The site on this GntR-family transcriptional regulator from Actinomycetota poses a mixed chemical problem. An exposed strand offers backbone groups that need hydrogen-bond partners, while the surface beside it combines aliphatic side chains with histidine, tyrosine and arginine. A binder has to accommodate both the strand and this partly nonpolar surface in a single orientation.

Target sequence: MDTNWSVRLDTETRTLGARTAARLRELIRDGVLAPGTRLPAEPELARRLGVSRPTLRAAVTELIGDLLLVRRRGVGTFVSAAPRPAHGLERLTGTGRGITLVGRRPGTTGLRVRHVVADPALAAHLHVDPGSPVVHLTRTRTADGVPVAHCAEWIPAGLLPEPTALDAFGAEDSLHDRLAALGLPLRQAVARLVPVTPDADLRDRLHLASDAPLLLLEQRHFAVDPGDRVALFSRHWYDTDRIDLELVRRG

Starting minibinder, 65 residues: MDEDEVEEIIVRVAAELFKRGLSNELEAFVEREDGGTYIFFKAVGLDDPEEPEEIIKKVIDEVLS

All structures and binding changes described here are computed predictions, not measurements.

In the starting design, the binder's first strand pairs with the target strand running from Arg187 to Leu193. Its first helix lies against target Leu193, Leu215, Tyr238 and Ile243, and binder Glu7 hydrogen-bonds to target His236 and Tyr238. Each candidate carries binder edits made to the running best, initially the starting design, and is compared with it.

## Candidate 1: Glu27→Asp

Glu27, in the binder's first strand, only grazes target Ala191. Shortening it to aspartate is predicted to impair binding severely, and no reliable bound arrangement emerges. So slight a contact does not explain the loss, although aspartate's low preference for strands may contribute.

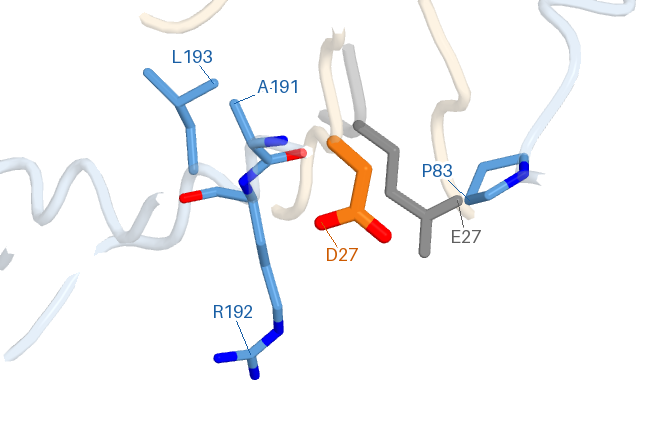
Glu27→Asp overlaid on the earlier pose near target Pro83, Ala191, Arg192 and Leu193, with the old side chain gray, the new one orange and target residues blue. Here and below, any dashes link polar atoms that lie close in one sampled model; some don't hold up in repeat predictions, and the text doesn't count them.

## Candidate 2: Glu27→Arg

The same glutamate, marginally in contact with target Ala191, becomes a long, positively charged arginine. This edit is predicted to improve binding and enters the running best. Arg27 also just brushes Ala191, and binder Glu5 loses its contact with target Ile99, so the contacts offer no clear cause. Arginine may suit the strand better, or ease repulsion within a very acidic binder.

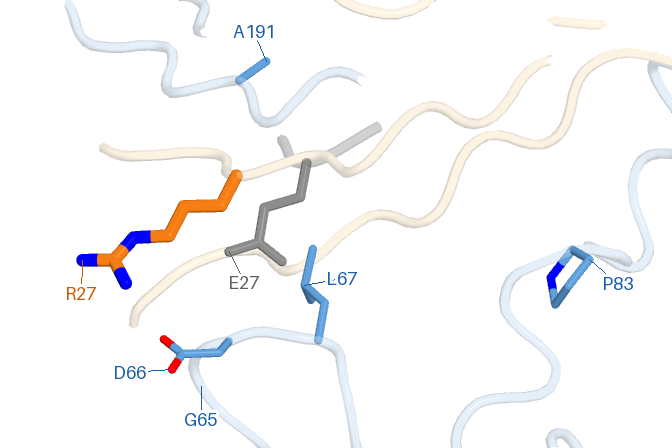
Glu27→Arg with target Gly65, Asp66, Leu67, Pro83 and Ala191.

## Candidate 3: Pro52→Leu

Pro52 lies in the binder's second helix and has no persistent contact with the target. Leucine here is predicted to improve binding and is carried forward. It makes no lasting contact either, though binder Glu3 gains a hydrogen bond to target His176. The benefit is plausibly indirect, since leucine fits helical geometry more readily than proline.

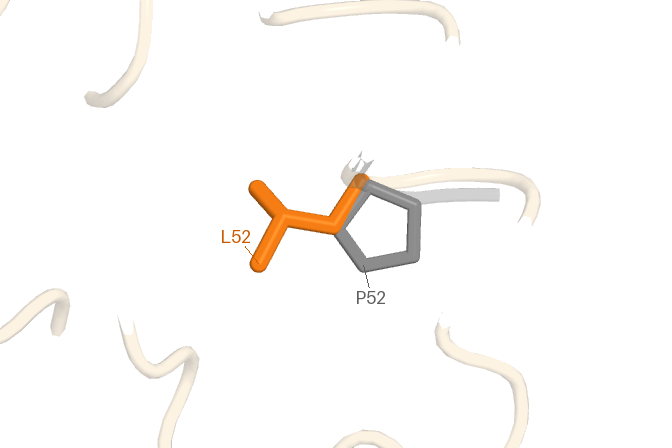
Pro52→Leu, with the old binder overlaid on the new pose and no target residue near enough to draw.

## Candidate 4: Ala14→His and Leu26→Val

Ala14, in the binder's first helix, rests against target Leu193 and Leu215, while Leu26, in its first strand, both touches Leu193 and pairs with its backbone. Together the edits are predicted to impair binding greatly, leaving the binder without a dependable placement. A bulky, polar histidine may crowd the nonpolar patch as valine withdraws from it, but the two effects cannot be separated.

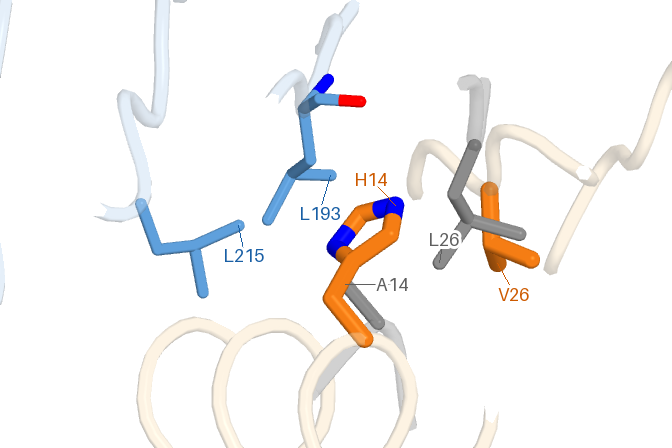
Ala14→His and Leu26→Val overlaid on the earlier pose, with target Leu193 and Leu215.

## Candidate 5: Glu25→Phe

Glu25, in the loop before the binder's first strand, contacts target Arg192 and Val194 and forms a salt bridge with the arginine. Phenylalanine is predicted to impair binding sharply. The complex is too uncertain to assign new contacts; a likely cause is the exchange of a flexible, complementary charge for a rigid ring.

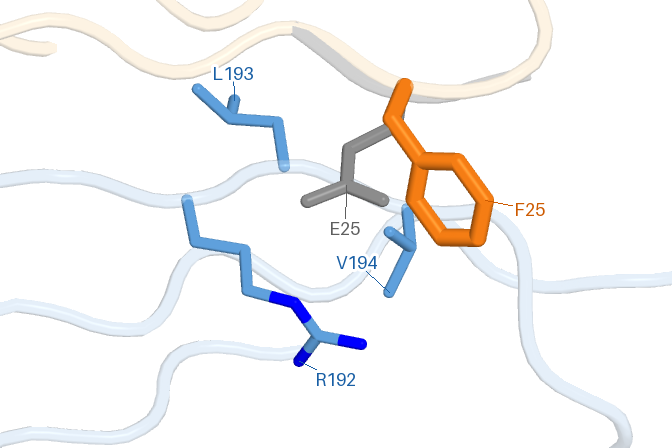
Glu25→Phe overlaid on the earlier pose, with target Arg192, Leu193 and Val194.

## Candidate 6: Glu8→Asp

Glu8, in the binder's first helix, lies against target Leu245. With aspartate, predicted binding is essentially unchanged, and the running best stands. Asp8 only skims target Leu247, while binder Phe29 gains contacts with target Leu67 and Pro85. The length of this acidic side chain appears to matter little.

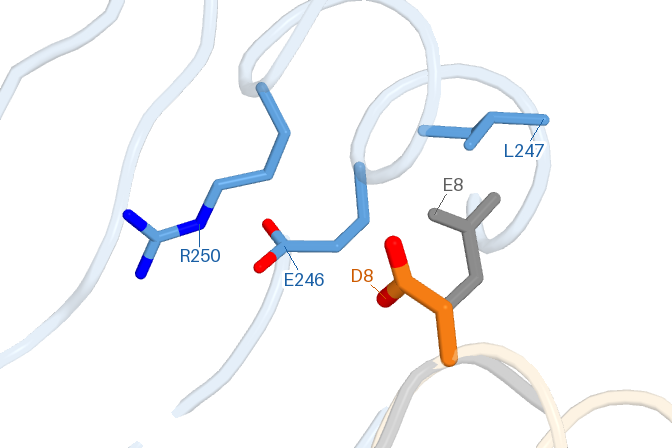
Glu8→Asp with target Glu246, Leu247 and Arg250, the old binder overlaid on the new pose.

## Candidate 7: Arg32→Lys

Arg32, late in the binder's first strand, lies against target Arg187 and hydrogen-bonds to it through the backbone. Lysine is predicted to leave binding about the same and is not adopted. The binder shifts, bringing its Glu3 near the like-charged target Asp177, and Lys32 retains only the backbone pairing with Arg187. That pairing, available to either residue, may be what counts here.

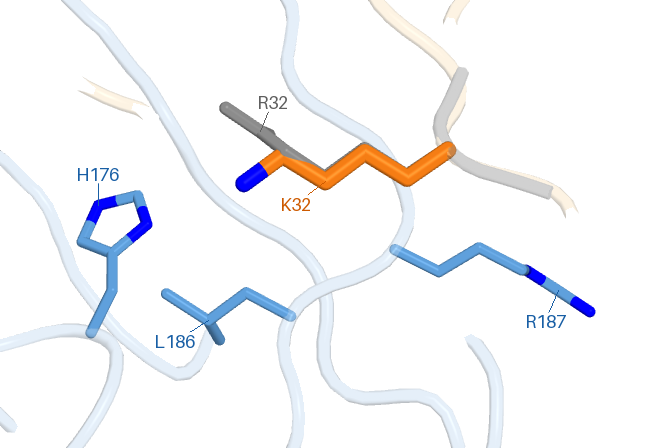
Arg32→Lys with target His176, Leu186 and Arg187, the old binder overlaid on the new pose.

## Candidate 8: Ile10→Leu and Phe29→Leu

In the binder, Ile10 of the first helix touches target Leu193, and Phe29 of the first strand touches target Gln188 and Val190. The two leucines are predicted to improve binding, and both join Arg27 and Leu52 in the running best. The binder repositions, with Leu10 still on Leu193 and Leu29 on Gln188 alone. The new shapes may let helix and strand settle better together, though neither edit can be credited separately.

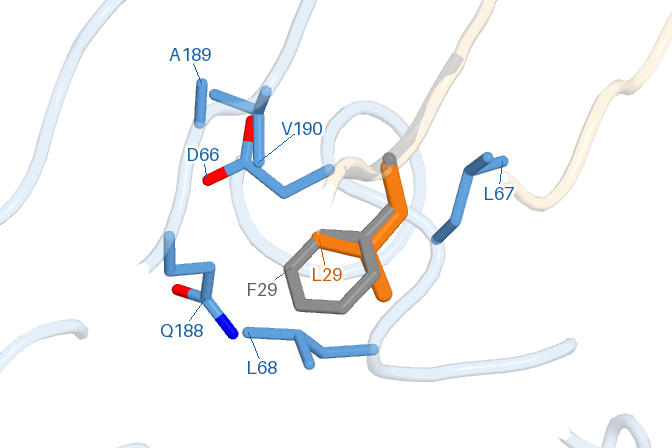
Phe29→Leu with target Asp66, Leu67, Leu68, Gln188, Ala189 and Val190, the old binder overlaid on the new pose.

## Candidate 9: Leu26→Trp

Binder Leu26 meets target Leu193 through both packing and a backbone hydrogen bond. Enlarging it to tryptophan is predicted to impair binding heavily. Trp26 keeps both interactions, but the binder moves: its Asn24 reaches target Pro195, its Leu10 leaves Leu193, and its Phe18 leaves target Leu193 and Val194. The indole probably wedges the helix away from the nonpolar patch.

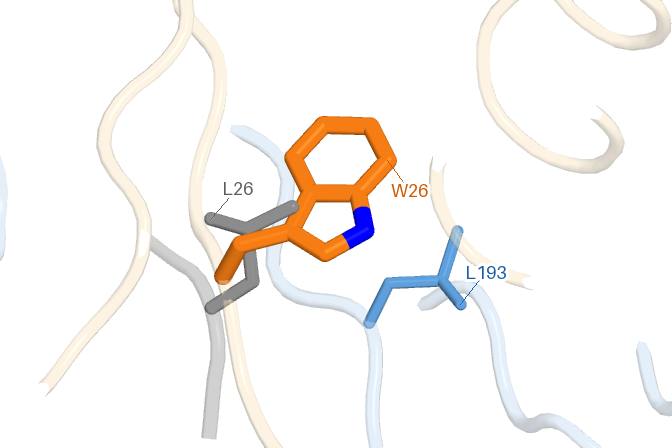
Leu26→Trp beside target Leu193.

## Candidate 10: Glu25→Tyr and Arg27→Glu

In the running best, binder Glu25 contacts target Arg192 and Val194, and binder Arg27 now lies against target Leu67 and Arg192. The pair of edits is predicted to impair binding severely, with no well-defined complex. Both plausibly contribute, since an aromatic residue at position 25 fares poorly in candidate 5, and glutamate at position 27 ranks below arginine in candidate 2.

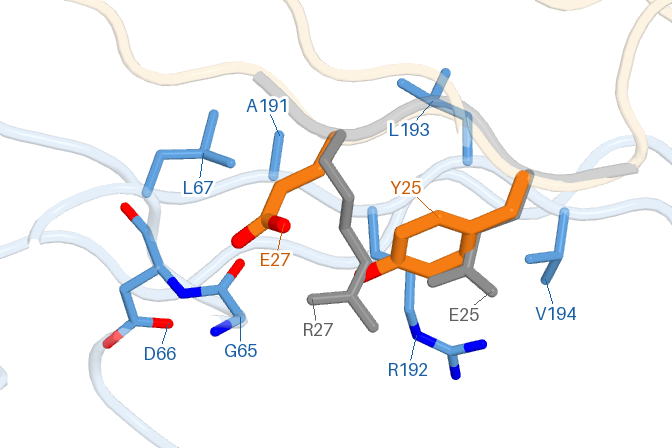
Glu25→Tyr and Arg27→Glu overlaid on the earlier pose, with target residues including Asp66, Leu67, Arg192 and Val194.

## Candidate 11: Ala28→Val and Phe41→Glu

Binder Ala28 pairs with the backbone of target Ala191, and Phe41, in the binder's second strand, makes glancing contact with target Leu89. This combination is predicted to impair binding greatly and gives no trustworthy docking. Valine may crowd the paired strands, or glutamate may unsettle the binder's fold by replacing a nonpolar ring with a charge; their shares are unresolved.

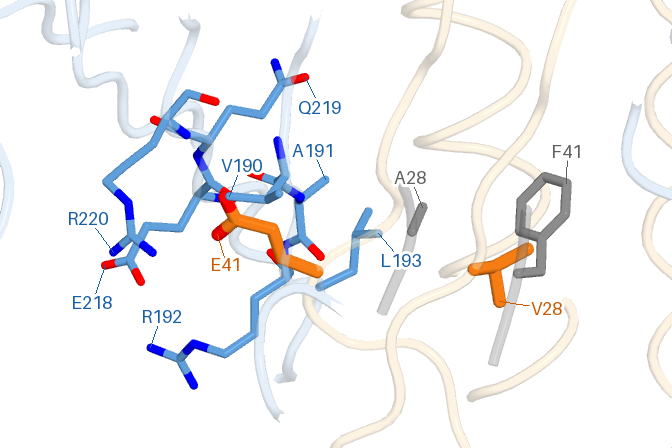
Ala28→Val and Phe41→Glu overlaid on the earlier pose, with target Val190 to Leu193 and Glu218 to Arg220.

## Candidate 12: Glu3→Ser

Glu3, early in the binder's first helix, hydrogen-bonds to target Ser174 and His176 and rests on the histidine. Serine makes little difference to predicted binding, so glutamate stays. Ser3 still touches His176 without either hydrogen bond, and binder Arg12 gains a contact with target Leu247. Those bonds may offer little net benefit, perhaps because water competes for them.

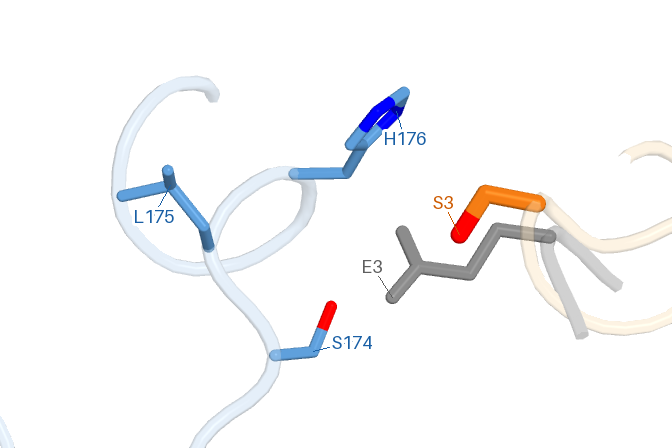
Glu3→Ser with target Ser174, Leu175 and His176.

## Candidate 13: Ala28→Leu

Binder Ala28, held to target Ala191 through the backbone, is here edited alone. Leucine is predicted to impair binding by a wide margin. It keeps the pairing and adds packing against Ala191, and the displaced binder gains contacts that include a salt bridge from its Asp4 to target Arg141. However, binder Glu7 no longer packs against target Tyr238, nor binder Leu10 against target Leu193. The added bulk seems to unseat the helix, at a cost the new contacts do not repay.

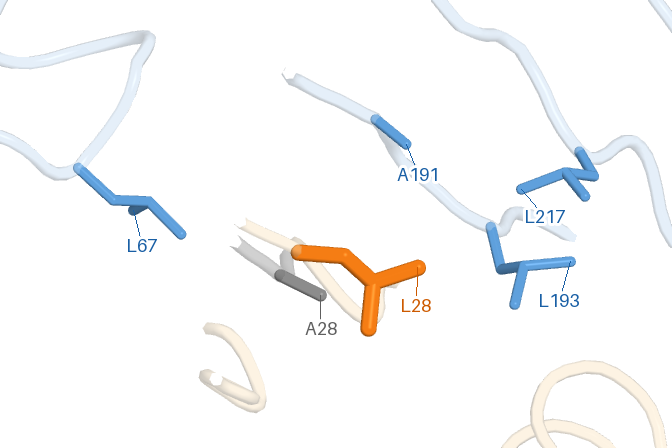
Ala28→Leu with target Leu67, Ala191, Leu193 and Leu217.

## Candidate 14: Lys57→Arg

Lys57, in the binder's second helix, has no consistent partner on the target. Arginine is predicted to be roughly neutral for binding and is not kept. Although the binder shifts, Arg57 finds no stable contact, as might be expected of a conservative edit outside the interface.

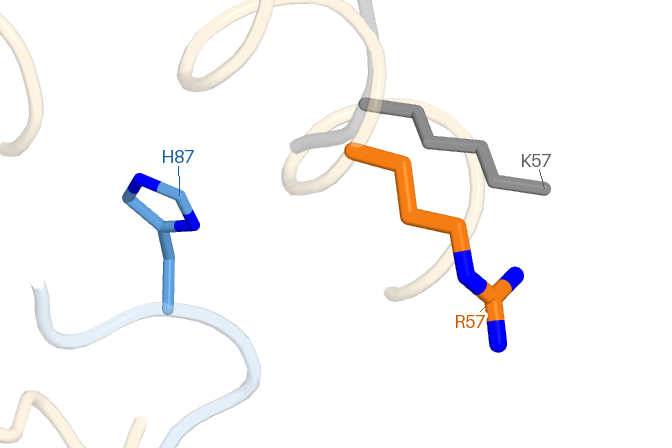
Lys57→Arg with target His87.

## Candidate 15: Ala14→Thr

The methyl group of binder Ala14 sits against target Leu193 and Leu215. Threonine is predicted to impair binding strongly. It touches both leucines, but the binder moves and its Phe18 loses Leu193. A larger, partly polar side chain apparently fits this spot poorly, which is also consistent with the histidine in candidate 4.

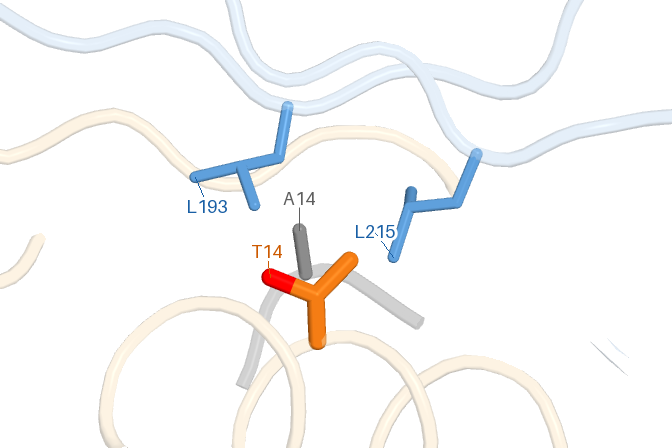
Ala14→Thr with target Leu193 and Leu215.

## Candidate 16: Glu8→Arg and Phe18→Ile

On the binder's first helix, Glu8 now touches target Leu247, and Phe18 spans target Leu193, Val194, Pro195 and Leu215. These edits are predicted to impair binding, though less drastically than Ala14→Thr. In a shifted complex, Arg8 meets target Glu246 and Ile18 retains only Pro195, while binder Phe40 and Glu53 gain contacts elsewhere. Losing the ring's broad coverage is a plausible cause, but the charge reversal may also contribute.

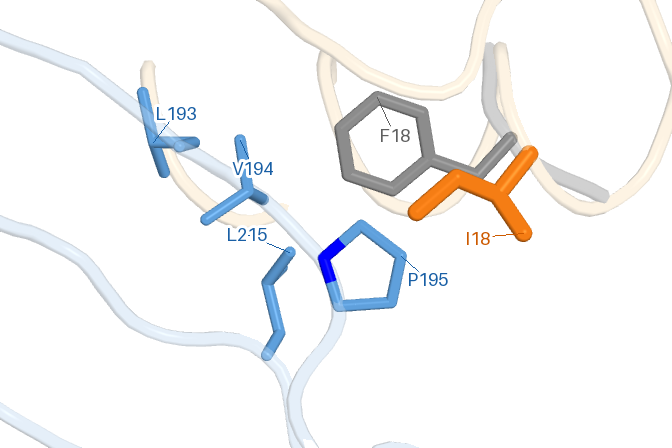
Phe18→Ile with target Leu193, Val194, Pro195 and Leu215.

## Candidate 17: Gly35→Ala and Phe41→Leu

Gly35, in the loop between the binder's strands, makes a backbone hydrogen bond to target Thr93, and binder Phe41 lightly contacts target Leu89. The double edit is predicted to impair binding severely, and the binder cannot be placed with confidence. The loop may need glycine's flexibility, or the fold may need Phe41. Both candidates that replace Phe41 fare badly, but neither isolates it.

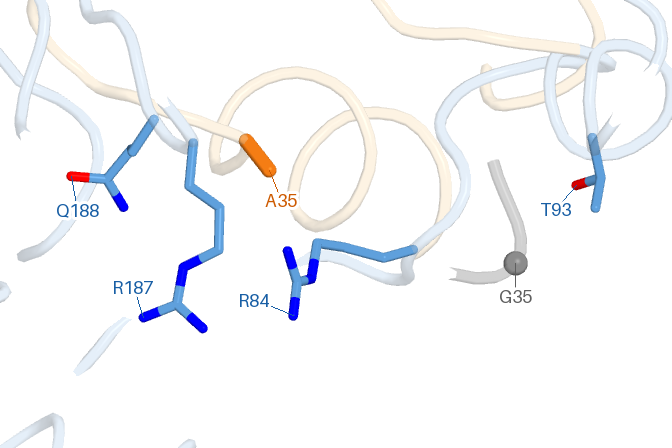
Gly35→Ala overlaid on the earlier pose, with target Arg84, Thr93, Arg187 and Gln188.

## Candidate 18: Met1→Ile

The binder's N-terminal Met1 leans on target Leu92. Predicted binding holds about level with isoleucine, and the running best is retained. Ile1 makes only faint contact with target Leu89 and Leu92, suggesting that close packing at this terminus contributes little.

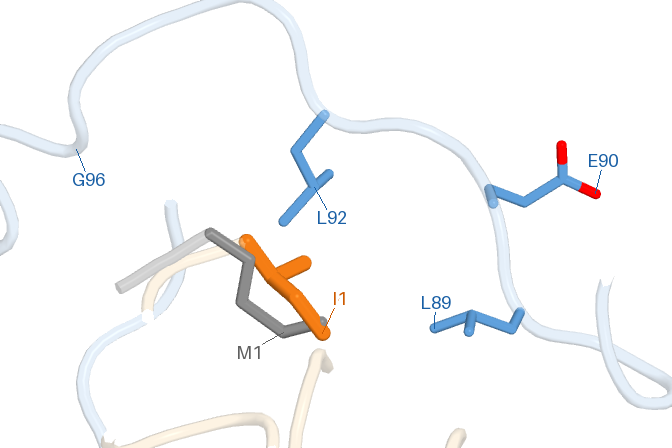
Met1→Ile with target Leu89, Glu90, Leu92 and Gly96.

## Overall best design

Candidate 8 is the overall best, carrying Ile10→Leu, Glu27→Arg, Phe29→Leu and Pro52→Leu. It is predicted to bind far better than the starting design, and its interface is modelled with confidence.

Its sequence: MDEDEVEEILVRVAAELFKRGLSNELRALVEREDGGTYIFFKAVGLDDPEELEEIIKKVIDEVLS

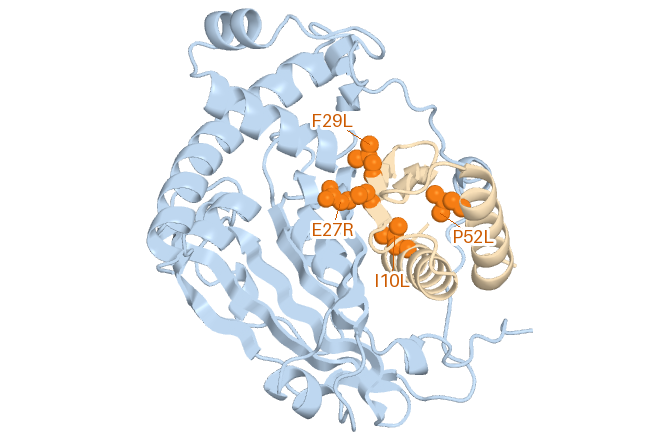
The whole final complex, with the target pale blue, the binder pale orange and the side chains that differ from the start as orange spheres.

## What the predictions favor

The predictions favor a binder that extends the target's sheet while laying a helix over the adjoining nonpolar patch. Binder Leu26, Ala28, Val30 and Arg32 pair through the backbone with target Leu193, Ala191, Ala189 and Arg187, respectively. Binder Leu10, Val11, Ala14 and Phe18 cover the surface around target Leu193 and Leu215, and binder Glu7 hydrogen-bonds to target His236 and Tyr238. Glu7, Val11 and Val30 are never edited, so their roles rest on contacts alone.

The favored binder side chains are small alanines at 14 and 28, a medium-sized leucine at 26, glutamate at 25 and arginine at 27, with leucine preferred to proline in the helix at 52. Paired edits give more tentative support to leucines at 10 and 29, phenylalanines at 18 and 41, and glycine at 35. Positions 1, 3, 8, 32 and 57 tolerate the single edits tried.

The predictions disfavor aromatic rings at binder position 25, aspartate at 27, and extra bulk at 14, 26 or 28, where a larger residue can keep its own contacts yet cost the helix part of its packing against target Leu193.